How do you get a protein to grip a surface where charged and greasy groups sit side by side? Covering a hydrophobic side chain is usually favorable, but taking water away from a carboxylate next door has a price. That is the problem posed by our target, a DUF2442 domain-containing protein from Xanthomonadales, at a site built mostly from strands and loops.

Here is the target: MTALSAKAGGLETGMTRNQVIARLGPPTWAVLPSDTGDFKIPDSSISLMLAWKNAPCAPVVVDFDHSGKVIGWDEGRAVCGKDVELLRLELPGSRSCSQADRSRACGNQ

And here is the starting binder, a nanobody: QVQLQESGGGLVQAGGSLRLSCAASGNIFGLNTYGWYRQAPGKERELVASITNIGRTDYADSVKGRFTISRDNAKNTVYLQMNSLKPEDTAVYYCAARRGSGYYYDLRTPDAYDYWGQGTQVTVSS

Structure prediction before any mutation:
Amino acid sequence: MTALSAKAGGLETGMTRNQVIARLGPPTWAVLPSDTGDFKIPDSSISLMLAWKNAPCAPVVVDFDHSGKVIGWDEGRAVCGKDVELLRLELPGSRSCSQADRSRACGNQ
Amino acid sequence: QVQLQESGGGLVQAGGSLRLSCAASGNIFGLNTYGWYRQAPGKERELVASITNIGRTDYADSVKGRFTISRDNAKNTVYLQMNSLKPEDTAVYYCAARRGSGYYYDLRTPDAYDYWGQGTQVTVSS
């Protein structure tokens, strides 16, 4: 189990984005409602997904509702090693928190 | 650290109904997806129904319209209401749970689930 997966074990529904970032550190990727294709929000009840690189395991992913509150998350424990790459579970650079259009969603000012 | 306990199985006549329950205990925070699987003798384990923390459901085509999955978060329990039962529904039914967000909605394989119950037998007689 990675250190990040262990920290994600303390997440709770209703946490805010800032509370999640305080627990897990800065995220690696954000998925926005405007995103299309393979790396999009899969359900209309979710307004933002944040993901953390969690090598050698799948990303830790946290879902936020339209009120900015956690409604779900993945601790990144189910898939590790080569299967992460084969199943394309890490997000592309277009979703990176370093992108100008993701900065605010990722908790940057 | 997580225990899943199924109940509600048994013998029932074709056309009848059963309600299965799966009670989760232990370190259950983050168990965001529950599934019911079944395995008949000589067959592979197959997904019957799944439900996420946000209420999204998925069903095998063979049970759609007859089975309903639901959850009661206050009791940490997931249910499978099985109506209009057929002899081909005879199987051991397993409850499964995984930690996960909506990002992994398409991971339907048994390998995606972290925790499994011991199973409950459902037998549908003609």

Residues are numbered sequentially along each chain, with no antibody scheme. Every structure and outcome here is computed, so statements about binding describe how good an interface looks in prediction, with no experiment behind them. Each mutant is made from the best design so far, which I'll call the working design, and compared with it.

We begin with Asn32Thr, in the binder's CDR1. The model cannot place the starting nanobody on the target with confidence, so Asn32 has no contacts we can trust. This mutant comes out less likely to bind. Its placement is also uncertain, which leaves no structural explanation, and we stay with the starting design.

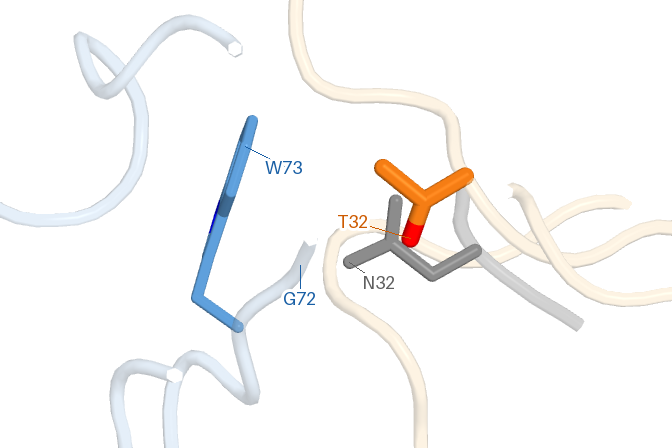
Asn32Thr near target Gly72 and Trp73, with the old side chain in gray, the new one in orange and target residues in blue. Throughout, dashed lines are the polar contacts of just the one model drawn; a bond that most other predictions lack is treated as absent in the text.

Gly100Pro changes CDR3, again at a residue with no reliable contacts. By the model, binding becomes less likely, and the nanobody still finds no convincing position. Proline restricts a backbone that glycine leaves flexible, but we cannot tell whether that is the cause. Gly100 stays.

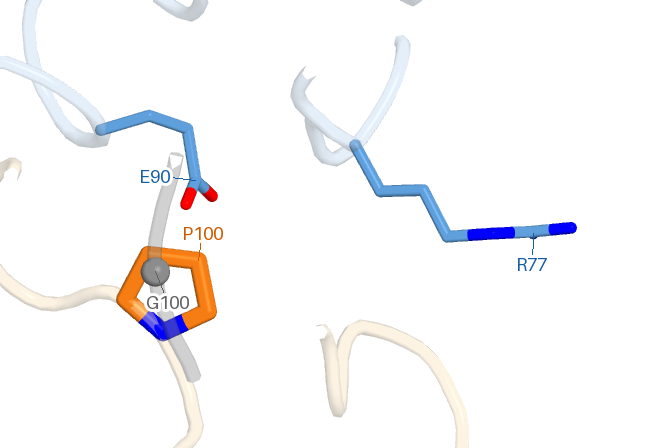
Gly100Pro near target Arg77 and Glu90, with the old binder laid onto the new pose.

Tyr103Phe removes a hydroxyl from another CDR3 residue whose partners are unknown. The model finds this mutant far more likely to bind. A credible complex now appears, with Phe103 against target Ile46, Asp63, Ile71 and Gly72. My inference is that this largely nonpolar patch welcomes a ring but accommodates the hydroxyl poorly. This becomes the working design.

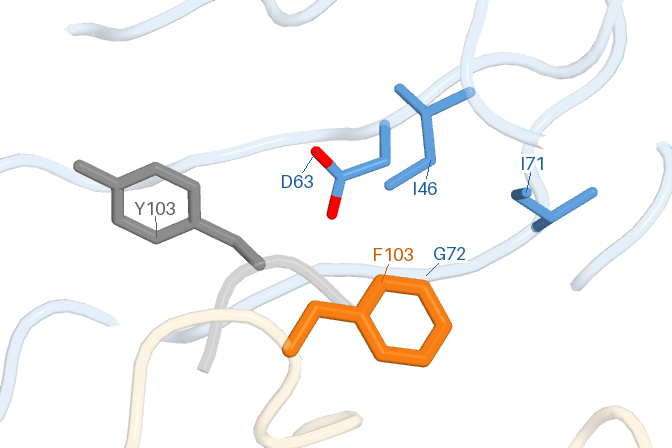
Tyr103Phe among target Ile46, Asp63, Ile71 and Gly72, with the old binder superimposed on the new pose.

Now take Ile54Leu/Tyr105Arg. Ile54, in CDR2, rests on target Ile71, while Tyr105, in CDR3, lies against target Asp74. Together the mutations make predicted binding far less likely, and the model no longer settles on a complex. An arginine near an aspartate sounds attractive, but losing the ring or reshaping residue 54 may cost more. We cannot separate the effects, and neither mutation is kept.

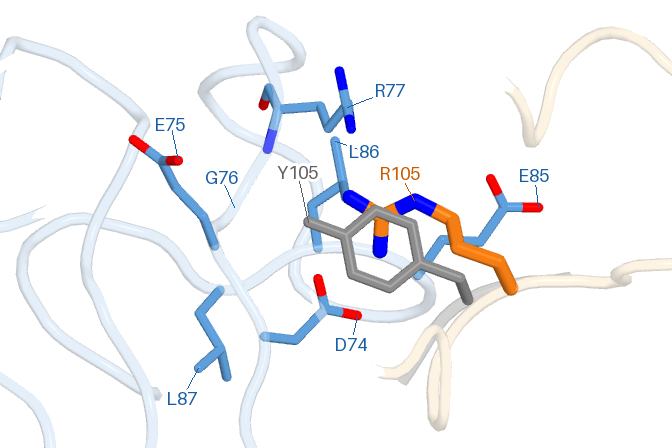
Tyr105Arg with nearby target residues, including Asp74, Arg77, Leu86 and Leu87.

Phe29Ser/Arg56Ser shortens two side chains. Phe29, in CDR1, has no consistent partner on the target, and Arg56, in CDR2, forms a salt bridge with target Asp43. The pair is more likely to bind, by the model, and both are carried forward.

Ser56 only grazes Asp43, and binder Ile54 now leans on that aspartate. Binder Tyr104 and Asp106 gain backbone hydrogen bonds to target Arg88 and Leu86, respectively. Meanwhile, binder Arg99 loses its salt bridge to target Glu75, and Asn32 and Ser101 ease off target Trp73 and Gly72. The new backbone pairing may outweigh those losses, though neither mutation can take the credit alone.

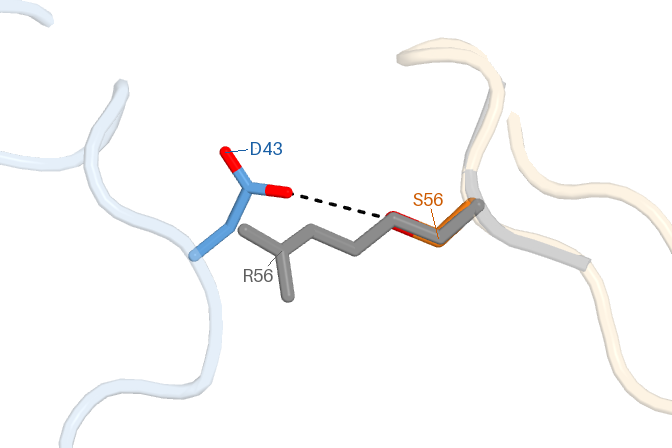
Arg56Ser beside target Asp43, with the old binder laid onto the new pose.

With Arg98Leu, we change a CDR3 residue that forms a salt bridge to target Asp74. The modelled chance of binding drops sharply, and no dependable pose remains. Leucine cannot pair with a carboxylate, which suggests that this bridge helps hold the loop in place. We keep the arginine.

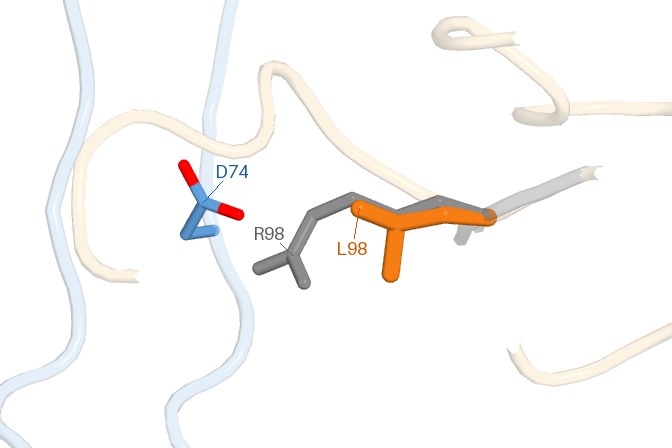
Arg98Leu beside target Asp74, with the mutant laid onto the earlier design's pose.

Ile54Lys puts a positive charge where the binder's isoleucine touches target Asp43 and Ile71. The result is a design far less likely to bind in the model. Lys54 does form a salt bridge with Asp43, but the packing on Ile71 goes. Among other rearrangements, binder Tyr104 loses its backbone bond to target Arg88 and its contact with Leu89. Apparently the new charge pair cannot repay that disruption, so Ile54 stays.

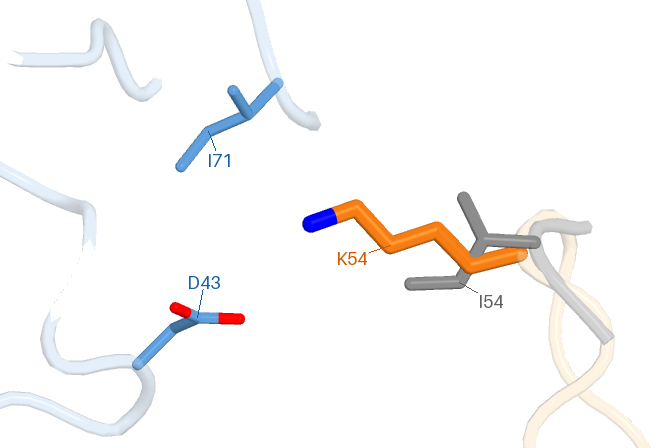
Ile54Lys with target Asp43 and Ile71, the old binder overlaid on the new pose.

Back in CDR1, Asn32Leu replaces a polar side chain that just brushes target Trp73. This one is more likely to bind, according to the model. Leu32 settles against the tryptophan, and binder Arg99 recovers its salt bridge with target Glu75. Leucine probably offers the indole a better nonpolar surface than asparagine or the shorter threonine, although threonine was tried in a different background. Leu32 joins the working design.

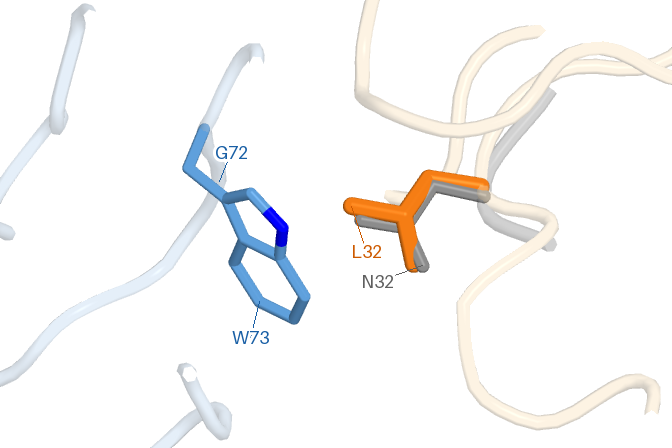
Asn32Leu next to target Gly72 and Trp73.

Leu32Lys then exchanges that leucine on target Trp73 for a longer, charged residue. The model rates binding as far less likely. Lys32 still lies against Trp73, and binder Ser101 gains contact with target Gly72, while Tyr104 loses target Leu89. Those changes hardly explain so large a drop; perhaps the amino group pays for being partly shielded from water. Leucine is retained.

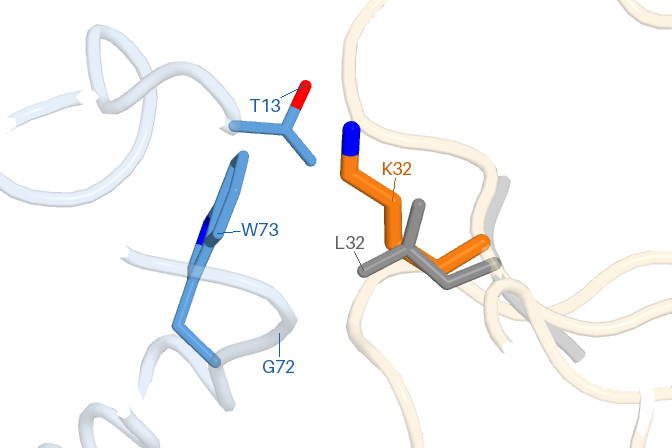
Leu32Lys with target Thr13, Gly72 and Trp73.

Arg98Tyr offers a ring and a hydroxyl in place of the binder's salt bridge to target Asp74. This mutant is predicted to be far less likely to bind, and its position on the target becomes uncertain. Since both leucine and tyrosine fall short here, the likely requirement is arginine's positive charge, together with its reach. Arg98 remains.

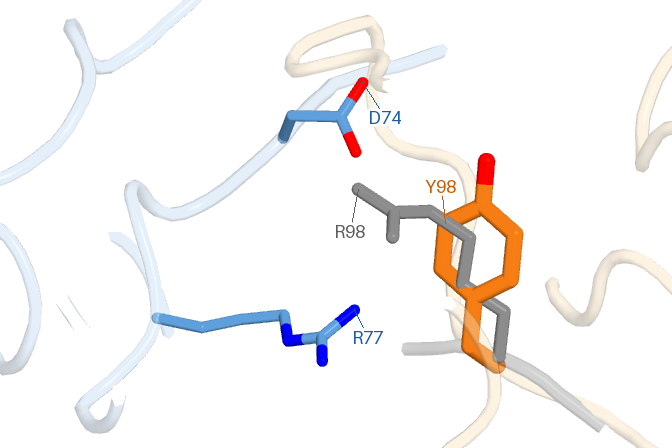
Arg98Tyr near target Asp74 and Arg77, with the mutant overlaid on the earlier design's pose.

Consider Tyr104Val. This CDR3 tyrosine contacts target Pro42, Met49, Val61, Asp63 and Leu89, hydrogen bonds to Asp63, and pairs its backbone with that of Arg88. With valine, the design is less likely to bind, by the model. Of those contacts, only Val61 and the backbone bond survive, though binder Ser56 gains a hydrogen bond to target Asp43. Valine seems too small to span the patch, and it has no hydroxyl. We keep tyrosine.

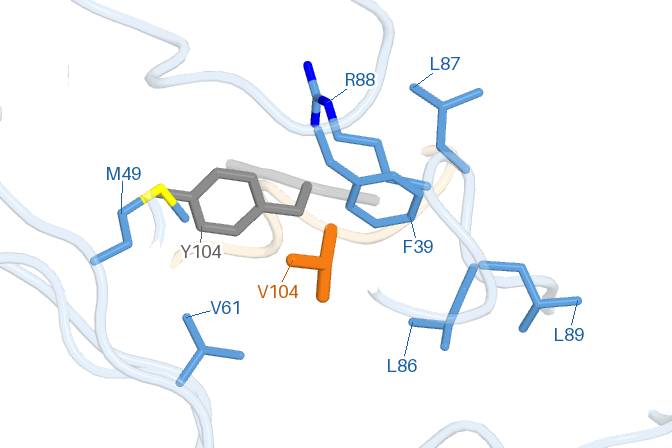
Tyr104Val among target residues including Phe39, Met49, Val61, Arg88 and Leu89.

Ser101Arg alters a CDR3 residue that hydrogen bonds to the backbone of target Trp73 through both its own backbone and its hydroxyl. Binding becomes far less likely in the prediction. Arg101 keeps the backbone pairing and makes a salt bridge to target Asp63, but binder Tyr104 loses its hold on Asp63 and Pro42. It looks as though arginine takes its neighbor's partner while giving up serine's own bond. The mutation is dropped.

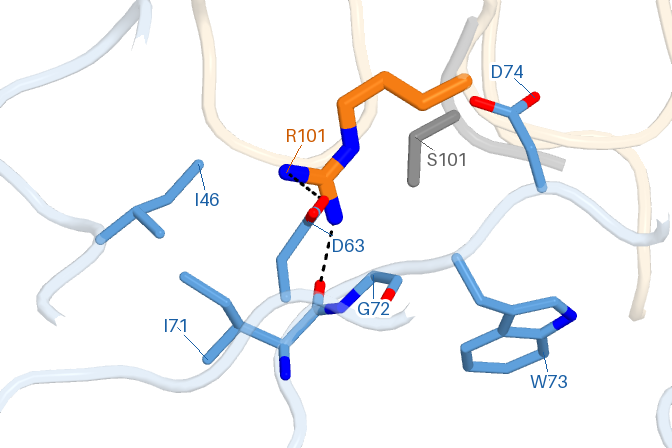
Ser101Arg with target residues including Asp63, Trp73 and Asp74.

Farther along CDR3, Thr109Gly removes a side chain that rests on target Leu86. The model judges this mutant about as likely to bind as the working design. Gly109 makes no lasting contact with the target, so the threonine's packing probably contributes little. With nothing gained, Thr109 stays.

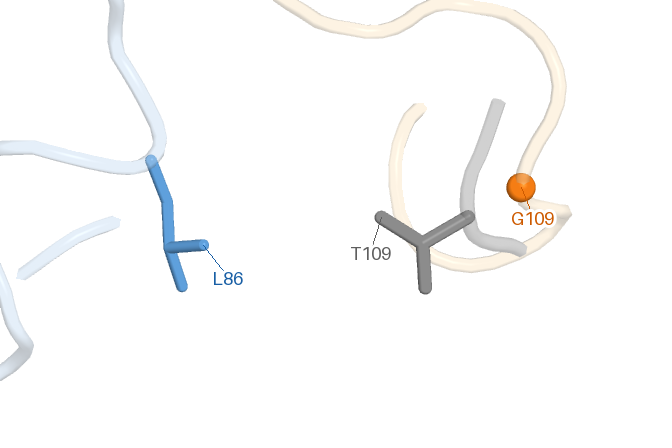
Thr109Gly beside target Leu86.

Tyr105Asp replaces the binder ring that now lies across target Asp74, Leu86 and Leu87. By the model, this makes the nanobody less likely to bind. Asp105 sits close to the similarly charged Asp74, the ring's packing is gone, and binder Tyr104 slips off target Leu89. Repulsion and lost nonpolar contact plausibly both contribute, and the working design is unchanged.

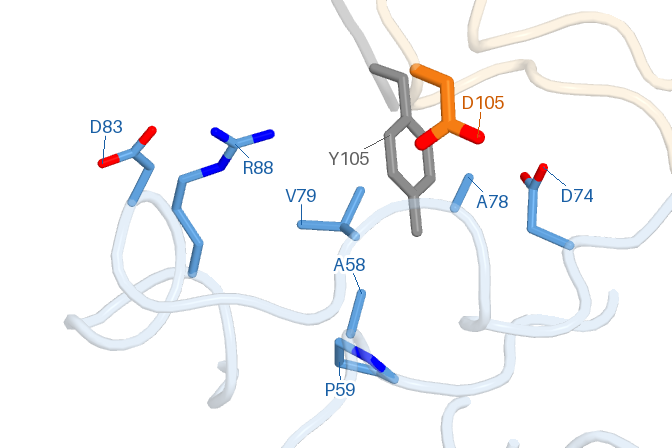
Tyr105Asp with target residues including Asp74, Val79, Asp83 and Arg88.

Tyr104Asn/Tyr105His changes both tyrosines, the first on the target patch around Met49, Val61 and Asp63, the second on Asp74, Leu86 and Leu87. The computed likelihood of binding falls steeply. The nanobody shifts, Asn104 only skims the surface, and His105 lies against target Asp74 and Val79. Binder Gly102 also loses its backbone hydrogen bond to Asp74. Smaller, more polar residues probably cannot fill this space, but we cannot divide the blame. Neither is kept.

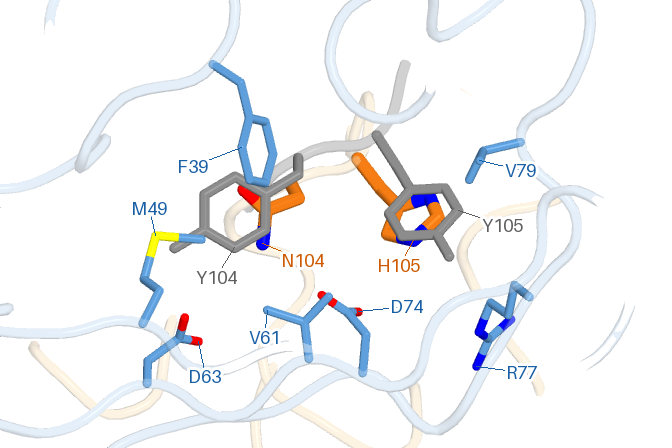
Tyr104Asn/Tyr105His with target residues including Met49, Val61, Asp63, Asp74 and Val79.

Phe103Ser puts a small polar residue where the binder's ring meets target Ile46 and Asp63. The mutant is far less likely to bind, the model says. Ser103 makes only glancing contacts, and neighboring Tyr104 loses its packing on target Pro42 and Asp63, along with its hydrogen bond to Asp63. Taken with the original tyrosine, this suggests that the position needs bulk without a polar tip, partly to support Tyr104. Phe103 stays.

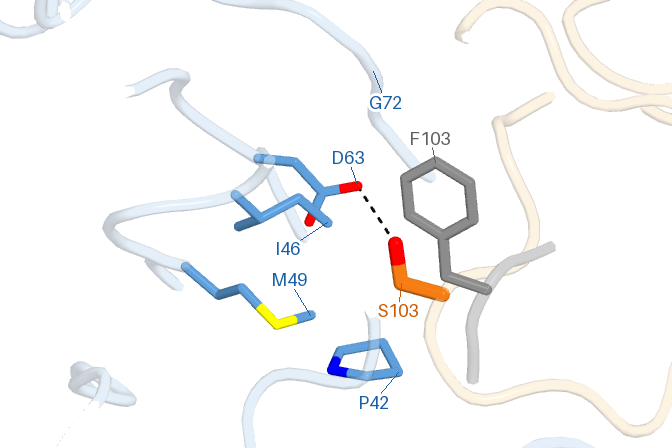
Phe103Ser among target Pro42, Ile46, Met49, Asp63 and Gly72.

The best design overall therefore carries Phe29Ser/Asn32Leu/Arg56Ser/Tyr103Phe. By the model it is far more likely to bind than the starting nanobody, though confidence in its interface is only moderate.

Here is its sequence: QVQLQESGGGLVQAGGSLRLSCAASGNISGLLTYGWYRQAPGKERELVASITNIGSTDYADSVKGRFTISRDNAKNTVYLQMNSLKPEDTAVYYCAARRGSGFYYDLRTPDAYDYWGQGTQVTVSS

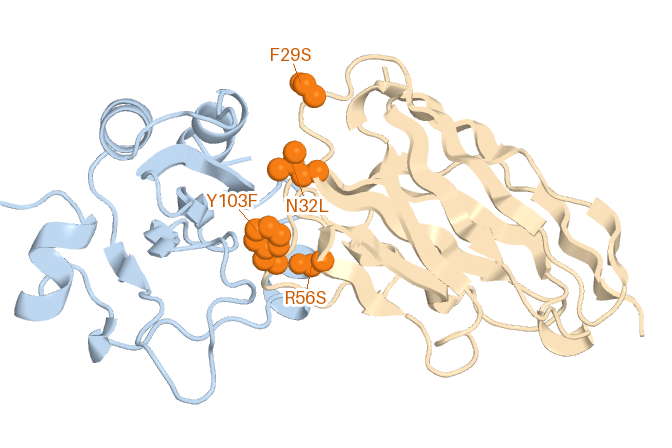
The whole final complex, with the target in pale blue, the binder in pale orange and side chains that differ from the start as orange spheres.

So what does this target want? The predictions favor an interface carried by CDR3 and centered on a run of aromatic residues. They favor phenylalanine at 103 against target Ile46 and Asp63, tyrosine at 104 to cover Met49 and Val61 while hydrogen bonding to Asp63, and tyrosine at 105 across Asp74, Leu86 and Leu87. Binder Arg98 supplies the positive charge for target Asp74, and a small serine suits position 101. Backbone hydrogen bonds tie this loop to target Trp73, Leu86 and Arg88. On the flanks, aliphatic side chains are preferred, with Leu32 on target Trp73 and Ile54 on target Ile71, while the side chain at 109 seems dispensable.

The predictions argue against shrinking those rings, adding a hydroxyl to the ring at 103, neutralizing 98 or placing an acid beside target Asp74. They also disfavor lysine at 32 or 54 and arginine at 101, even where a salt bridge results. On this mixed surface, they favor a charge pair only where it leaves the surrounding packing and hydrogen bonds intact.